# Changes to a helical minibinder against a barstar-domain protein

Target, a bacterial barstar (barnase inhibitor) domain-containing protein: MKDFYVGFEGEPEIRFVVNGVGVPEQVLRIWDGYFDAIVERIELESGQWTGLALPYHLHEGWYDGAPWKVPDLVHVLGQWRRIRTAGLSPQCLEVHAAVLELLNTAVECNAEVWISEE

Starting design, a 91-residue minibinder: SEQDKERLRHIFLKLQRLRPFLLMLIKKYRDKDVRRYFKRILRRVEKYLRKVKRLMNKEEKEKKEIDKIIREANDLFREFKERYKKIKKEE

Predicted complex (target, then binder):
Amino acid sequence: MKDFYVGFEGEPEIRFVVNGVGVPEQVLRIWDGYFDAIVERIELESGQWTGLALPYHLHEGWYDGAPWKVPDLVHVLGQWRRIRTAGLSPQCLEVHAAVLELLNTAVECNAEVWISEE
Amino acid sequence: SEQDKERLRHIFLKLQRLRPFLLMLIKKYRDKDVRRYFKRILRRVEKYLRKVKRLMNKEEKEKKEIDKIIREANDLFREFKERYKKIKKEE
């Protein structure tokens, strides 16, 4: 299991959790800084924040610590896939790829994905 | 180190993003004590922005200095999150 939080103890951690019937629970740990660097690149769609970008920019679940269920996984997978990666650090590139793999697995298995900040 | 530079850049941007959120909260809440609290947090955020910026611009930085400022800024975020959570419940 990939862990992108080692070395950042005491700083915020983002967790992606995959849950589904007959699907082993999968947890991805990410330093908040890697997550922010990637998610801030998600562009407006028709002048609006959509998918993952909406709760991120509204700060829903981020400032009250509640886990947040990813809506419309297929849309979010596409959204994540379209993120421009030029200029991302090698570590951020690995994080982007790991999240992409996790989202793809969740779509294929018809599972849920939950995001939280610890 | 390179990782420490990333940590400083991240906390700087995170502090910058908290500013407009605090400004929105100051406009949202009518209770004068609540607004005063958010204004006080805003002033602390601006103080930390200056401190982090100065440290980012230094040619030589000690890890202890970096760890201290990042810890203090994250403590501010935790304090704010706990207080904001309570303020929201009072609505």

The site on the target was largely acidic, with several aromatic side chains among the charges. One part included Phe8, Glu11, Pro12, Trp31, Asp32 and Asp36, and another ran from Tyr56 to Asp64, with Glu40 and Glu117 also within the binder's reach. The starting design met this surface with helices 1 and 3.

Every structure here was computed, and each statement about binding came from evaluating those modelled interfaces, with nothing measured. Each round was compared with the reference, meaning the best design up to that point.

## Round 1: I69V/Y84K

Predicted affinity rose with I69V/Y84K, both in binder helix 3. Position 69 had no consistent contact with the target as either isoleucine or valine. Binder Tyr84 had only grazed target Tyr63, whereas Lys84 formed a salt bridge with target Asp64 and a hydrogen bond to the backbone of target His59.

A flexible, positive side chain plausibly suited this acidic stretch better than a loosely placed ring, although the pairing left each change's share unknown. Both were carried into the new reference.

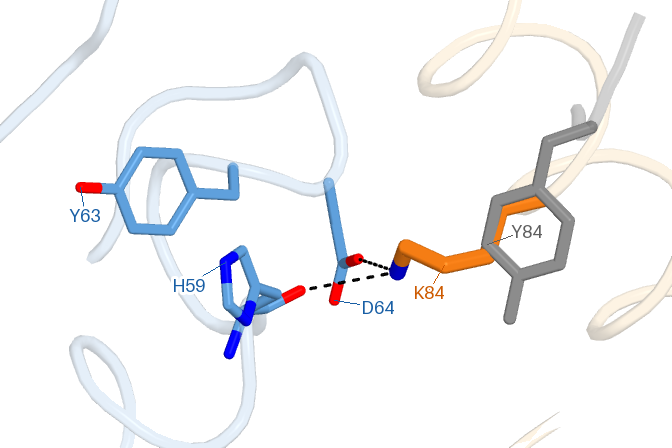
Y84K near target His59, Tyr63 and Asp64, with the old side chain in gray, the new one in orange and target residues in blue. In every panel, a dashed line is a polar contact in that particular model; a bond that most other predictions lack is treated as absent in the text.

## Round 2: E6Q/I70N

E6Q/I70N was predicted to diminish binding sharply. In the reference, binder Glu6 in helix 1 lay against target Trp31, and binder Ile70 in helix 3 rested on target Glu11. The variant could not be placed reliably on the target, so its contacts were unknown.

Glutamine removed a charge while keeping roughly the same shape, and asparagine replaced a hydrophobic side chain with a smaller, polar one. Either could have been responsible, and neither was kept.

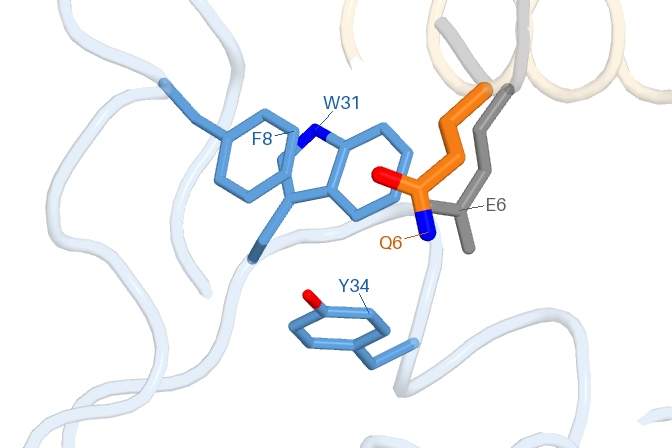
The E6Q change, drawn with target Phe8, Trp31 and Tyr34.

## Round 3: N74K/R78W

The helix 3 pair N74K/R78W was expected to give a much weaker binder. Binder Asn74 had sat against target Pro12, and binder Arg78 had just brushed target Gly10. No trustworthy complex emerged for the variant. A longer side chain at 74 or a rigid indole at 78 may have crowded this target loop, but the two effects could not be separated.

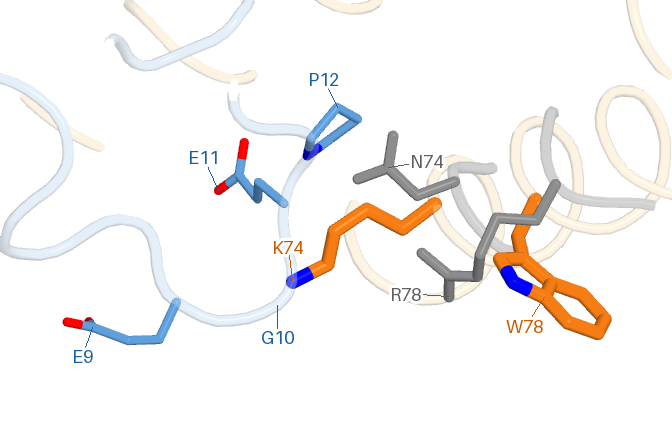
N74K and R78W beside target Glu9, Gly10, Glu11 and Pro12.

## Round 4: K84E

Reversing a charge in helix 3 with K84E was computed to be unfavorable. Binder Lys84 had engaged target Asp64 and the His59 backbone, but Glu84 found no lasting partner. Binder Arg17 also lost its hydrogen bond to target Tyr56, and binder Phe21 lost contact with target His59.

A carboxylate cannot donate a hydrogen bond as lysine does, and it would be repelled by Asp64. This single change supported the inference that positive charge was useful here, and Lys84 stayed.

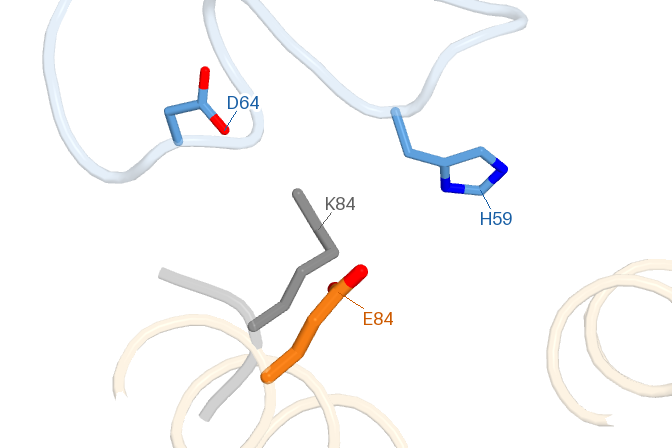
Close-up of K84E with target His59 and Asp64.

## Round 5: H10R/N74R

Predicted affinity fell steeply for H10R/N74R, which put arginine into both helix 1 and helix 3. Binder His10 had nestled among target Trp31, Asp32, Gly33 and Asp36, with a hydrogen bond to Asp32, while binder Asn74 had touched target Pro12. The variant's placement was too uncertain to interpret.

Added positive charge was evidently no guarantee on this acidic surface. Arginine may have been too long for the space that held the compact imidazole, though a long basic residue at 74 had also featured in round 3.

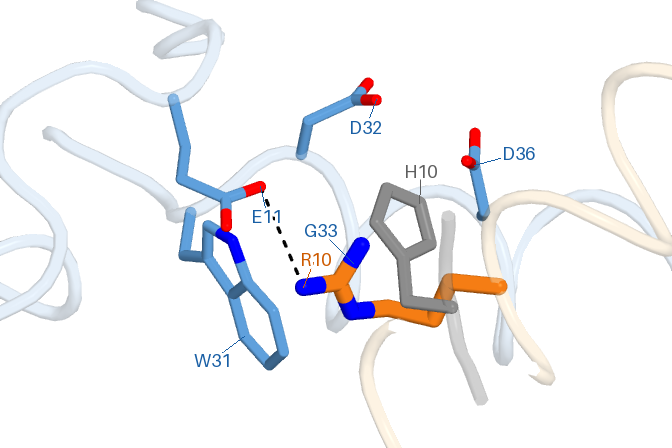
H10R shown among target Glu11, Trp31, Asp32, Gly33 and Asp36.

## Round 6: K14E

On its own, K14E in helix 1 was predicted to diminish binding severely. Binder Lys14 had formed a salt bridge with target Asp32, and the glutamate variant had no dependable bound structure. The likely cause was the replacement of an attractive pair with neighboring negative charges. The same reversal had cost less at position 84, suggesting that this part of the site was less forgiving.

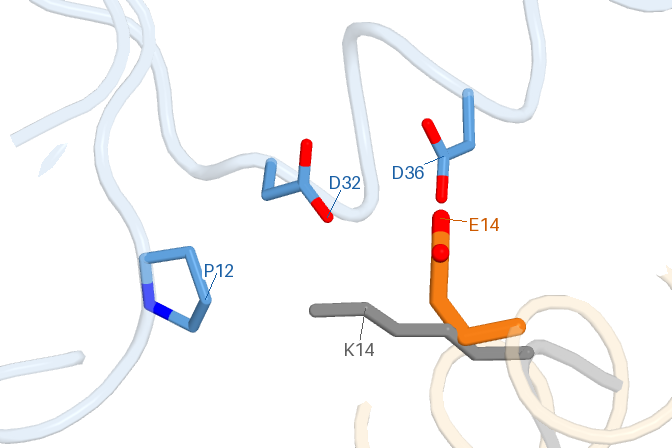
The K14E change alongside target Pro12, Asp32 and Asp36.

## Round 7: R7Y

R7Y, also in helix 1, was computed to be strongly unfavorable. Binder Arg7 had lain against target Phe8 and Trp31 while forming a salt bridge with target Glu11. With tyrosine, the modelling did not settle on a credible complex.

Arginine can offer aromatic rings a long, partly nonpolar surface and still pair with an acid. Tyrosine might have supplied ring contacts, but it could not supply the charge.

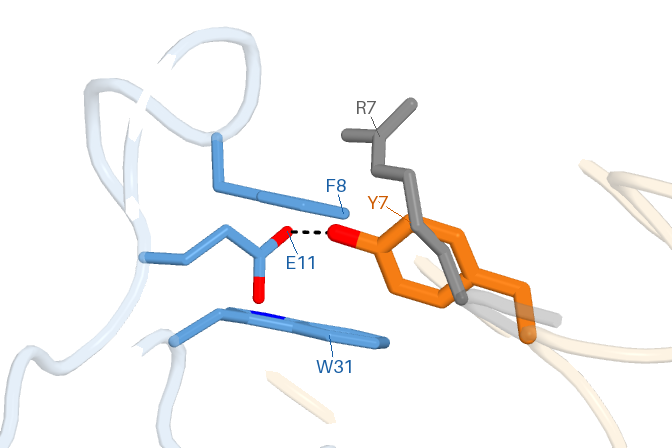
R7Y with target Phe8, Glu11 and Trp31.

## Round 8: R7P/F21L

A far weaker binder was expected from R7P/F21L, both in helix 1. Binder Arg7 had connected target Phe8, Glu11 and Trp31, and binder Phe21 had leaned on target Leu58 and His59. The variant's position on the target remained unresolved.

Proline removed the charge and could have distorted the helix, since it lacks a backbone amide hydrogen. With arginine gone as well, the round said little about leucine at 21.

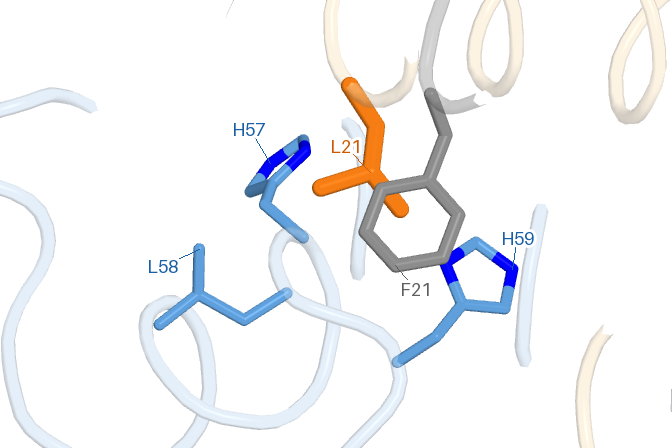
F21L next to target His57, Leu58 and His59.

## Round 9: R7Q

With R7Q, predicted affinity again fell a long way. No reliable complex was obtained to show whether binder Gln7 kept any of arginine's contacts with target Phe8, Glu11 and Trp31. Glutamine is polar and comfortable in helices, but shorter and neutral. Every replacement so far had lacked arginine's combination of reach and positive charge, which offered a common explanation.

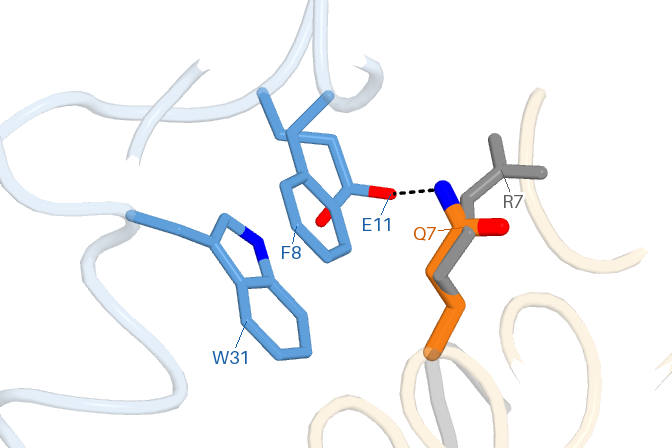
Close-up of R7Q with target Phe8, Glu11 and Trp31.

## Round 10: K84A

Trimming the helix 3 lysine with K84A was predicted to diminish binding. Binder Ala84 touched target Tyr63 but gave up the bonds to target Asp64 and the His59 backbone. New contacts from binder Phe21 to target Tyr63 and from binder Lys85 to target Asp64 apparently did not compensate.

Alanine introduced no repelling charge, so lysine appeared to make a contribution of its own. The round 1 design remained the reference.

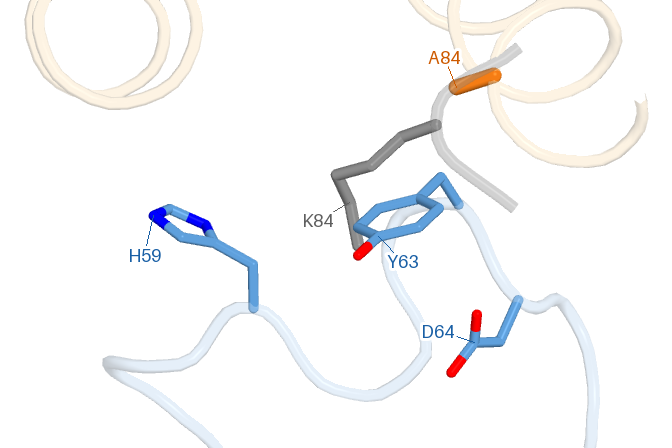
K84A, drawn with target His59, Tyr63 and Asp64.

## Round 11: K81H

K81H in helix 3 was predicted to boost binding. Binder Lys81 had formed a salt bridge with target Glu117. His81 instead hydrogen-bonded to target His59 and fitted against both His59 and Tyr63.

The rest of the interface shifted too. Binder Gln3 gained a hydrogen bond to the backbone of target Gly7, and binder Arg7 and Arg17 made added contact with target Glu11 and Glu40, respectively. Binder Arg17 lost its bond to target Tyr56, and binder Lys84 lost its bonds to target His59 and Asp64.

A compact ring able to hydrogen-bond seemed to suit this aromatic patch well enough to outweigh those losses. His81 joined the reference.

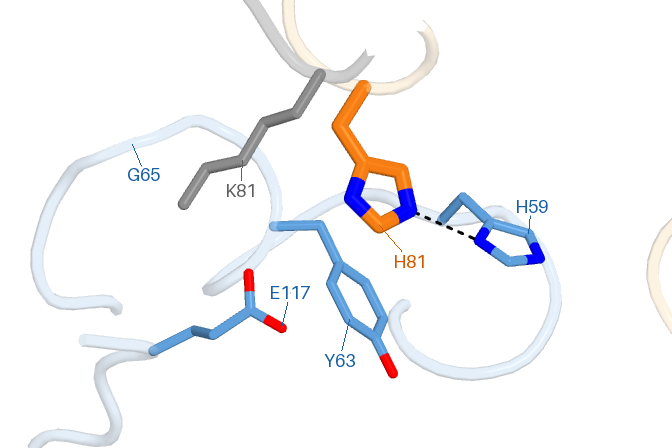
The K81H change among target His59, Tyr63, Gly65 and Glu117.

## Round 12: R7Y

Repeated with His81 present, R7Y was expected to yield a much weaker binder. In this reference, binder Arg7 in helix 1 touched target Phe8 and Glu11 and kept its salt bridge to the latter. The tyrosine variant once more lacked a convincing binding mode, so the gain in helix 3 had apparently not relieved the dependence on arginine.

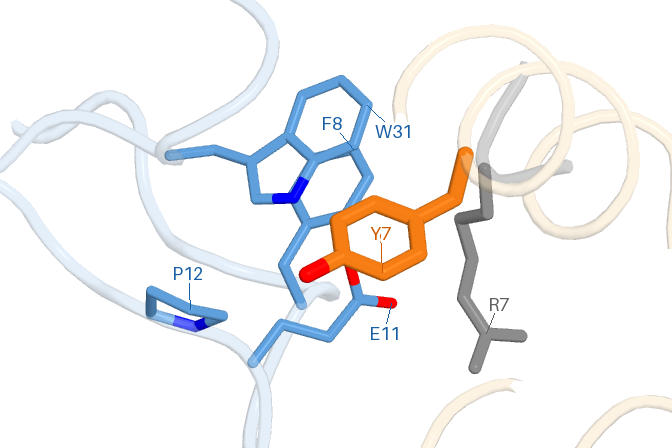
R7Y laid onto the earlier design's pose, with target Phe8, Glu11, Pro12 and Trp31.

## Round 13: E6L/H10E

Two helix 1 changes, E6L/H10E, were together computed to be highly unfavorable. Binder Glu6 had contacted target Trp31, and binder His10 had fitted against target Trp31, Asp32, Gly33 and Asp36, hydrogen-bonding to Asp32. The variant could not be positioned with confidence.

Glutamate at 10 would have brought negative charge close to the aspartates. Like arginine in round 5, it also lacked histidine's ring shape. Leucine at 6 could not be judged separately, and both changes were dropped.

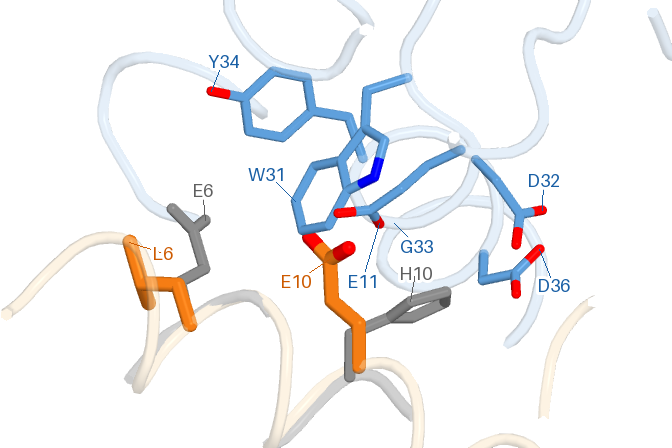
H10E and E6L laid onto the earlier design's pose, with target Glu11, Trp31, Asp32, Gly33, Tyr34 and Asp36.

## Round 14: K61P/R71K

Predicted affinity rose markedly with K61P/R71K. Neither binder position, 61 in a loop or 71 in helix 3, had a persistent target contact before or after. Elsewhere, binder Gln3 lost its hydrogen bond to the backbone of target Gly7.

These contacts did not explain the gain. Proline might have stiffened the loop and helped position the helices, but that was conjecture, and neither change was tried alone. Both entered the reference.

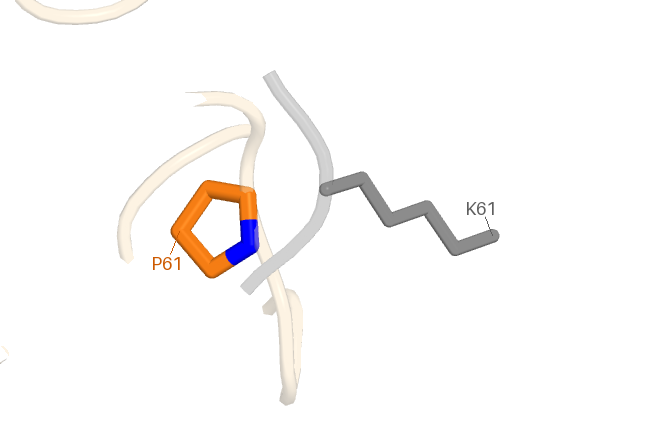
Close-up of K61P, with no target residue near enough to be drawn.

## Round 15: P20A

P20A in helix 1 was predicted to diminish binding greatly. Neither proline nor alanine made steady contact with the target, yet other interactions disappeared. Binder Arg17 lost a salt bridge to target Asp36, binder Phe21 lost contact with target Leu58, and binder Phe80 lost contact with target His59.

Alanine usually favors a regular helix, whereas proline tends to bend one. Pro20 may therefore have shaped helix 1 so that nearby side chains met the target, and it was retained.

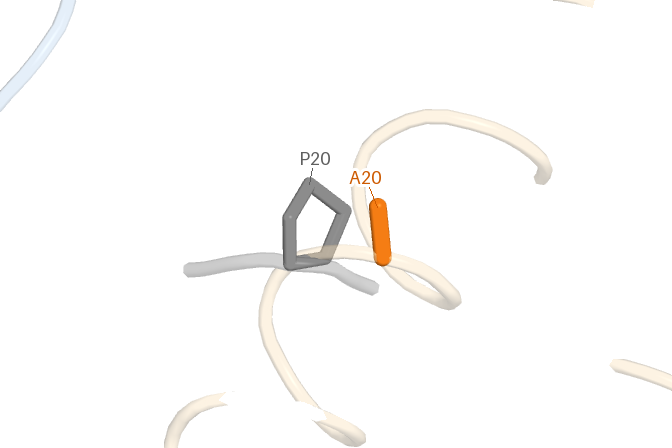
The P20A change, with no target residue close enough to appear.

## Round 16: H81K/K84Y

Restoring two starting residues in helix 3 with H81K/K84Y was computed to be very unfavorable. Binder Lys81 touched target Tyr63 and regained the Glu117 salt bridge, but lacked histidine's hydrogen bond and contact with target His59. Binder Lys84, which by now bonded to target Glu60 and the Leu58 backbone, gave way to a tyrosine that only skimmed Leu58 and His59.

Binder Lys88 gained a salt bridge to target Asp64, while binder Phe80 lost contact with target His59. The result agreed with the earlier single changes at 81 and 84, though it did not apportion the loss. Both reversions were discarded.

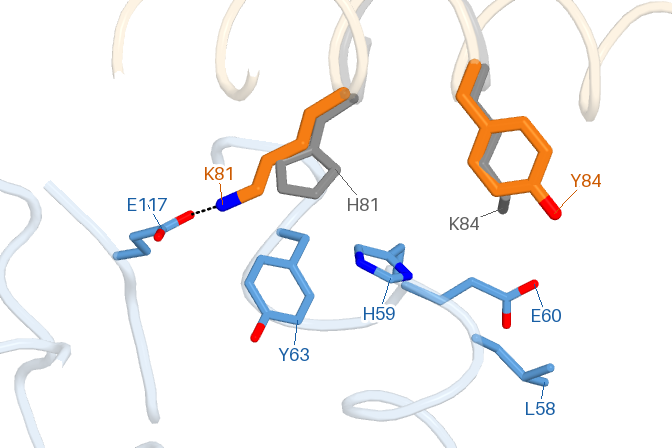
H81K and K84Y with target Leu58, His59, Glu60, Tyr63 and Glu117.

## The final design

The best design overall came from round 14 and carried K61P/I69V/R71K/K81H/Y84K. It was expected to be a far stronger binder than the start, and its interface was modelled with confidence.

Final sequence: SEQDKERLRHIFLKLQRLRPFLLMLIKKYRDKDVRRYFKRILRRVEKYLRKVKRLMNKEEPEKKEIDKVIKEANDLFREFHERKKKIKKEE

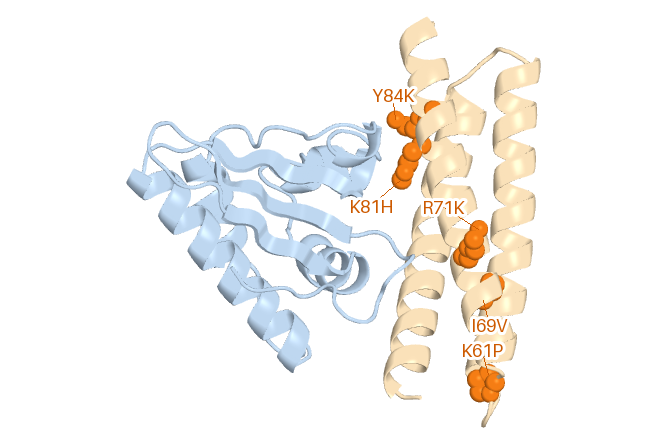
The whole final complex, with the target in pale blue, the binder in pale orange and side chains that differ from the start as orange spheres.

## What the predictions favored for this target

In binder helix 1, the predictions favored a long, positive Arg7 beside target Phe8, Glu11 and Trp31, and a positive Lys14 opposite target Asp32. A compact, hydrogen-bonding His10 also appeared well suited, although it was only changed in pairs. Binder Arg17 paired with target Asp36 and Glu40 but was never varied, and binder Phe21 covered target Leu58 and His59 but was never changed alone.

In helix 3, they favored histidine at 81 against target His59 and Tyr63, and lysine at 84, which reached target Asp64 or Glu60 depending on the design. Away from direct contact, they favored keeping Pro20 and adopting Pro61 with Lys71.

The changes to avoid, by these predictions, were glutamate at 14 or 84, alanine at 20 or 84, and neutral replacements for Arg7. Paired changes involving binder positions 6, 10, 70, 74 and 78 also fared badly, including those that put long basic side chains at 74. The models favored positive charge where it could reach an acidic partner, and histidine rings where the target presented aromatic side chains and a nearby hydrogen-bonding group.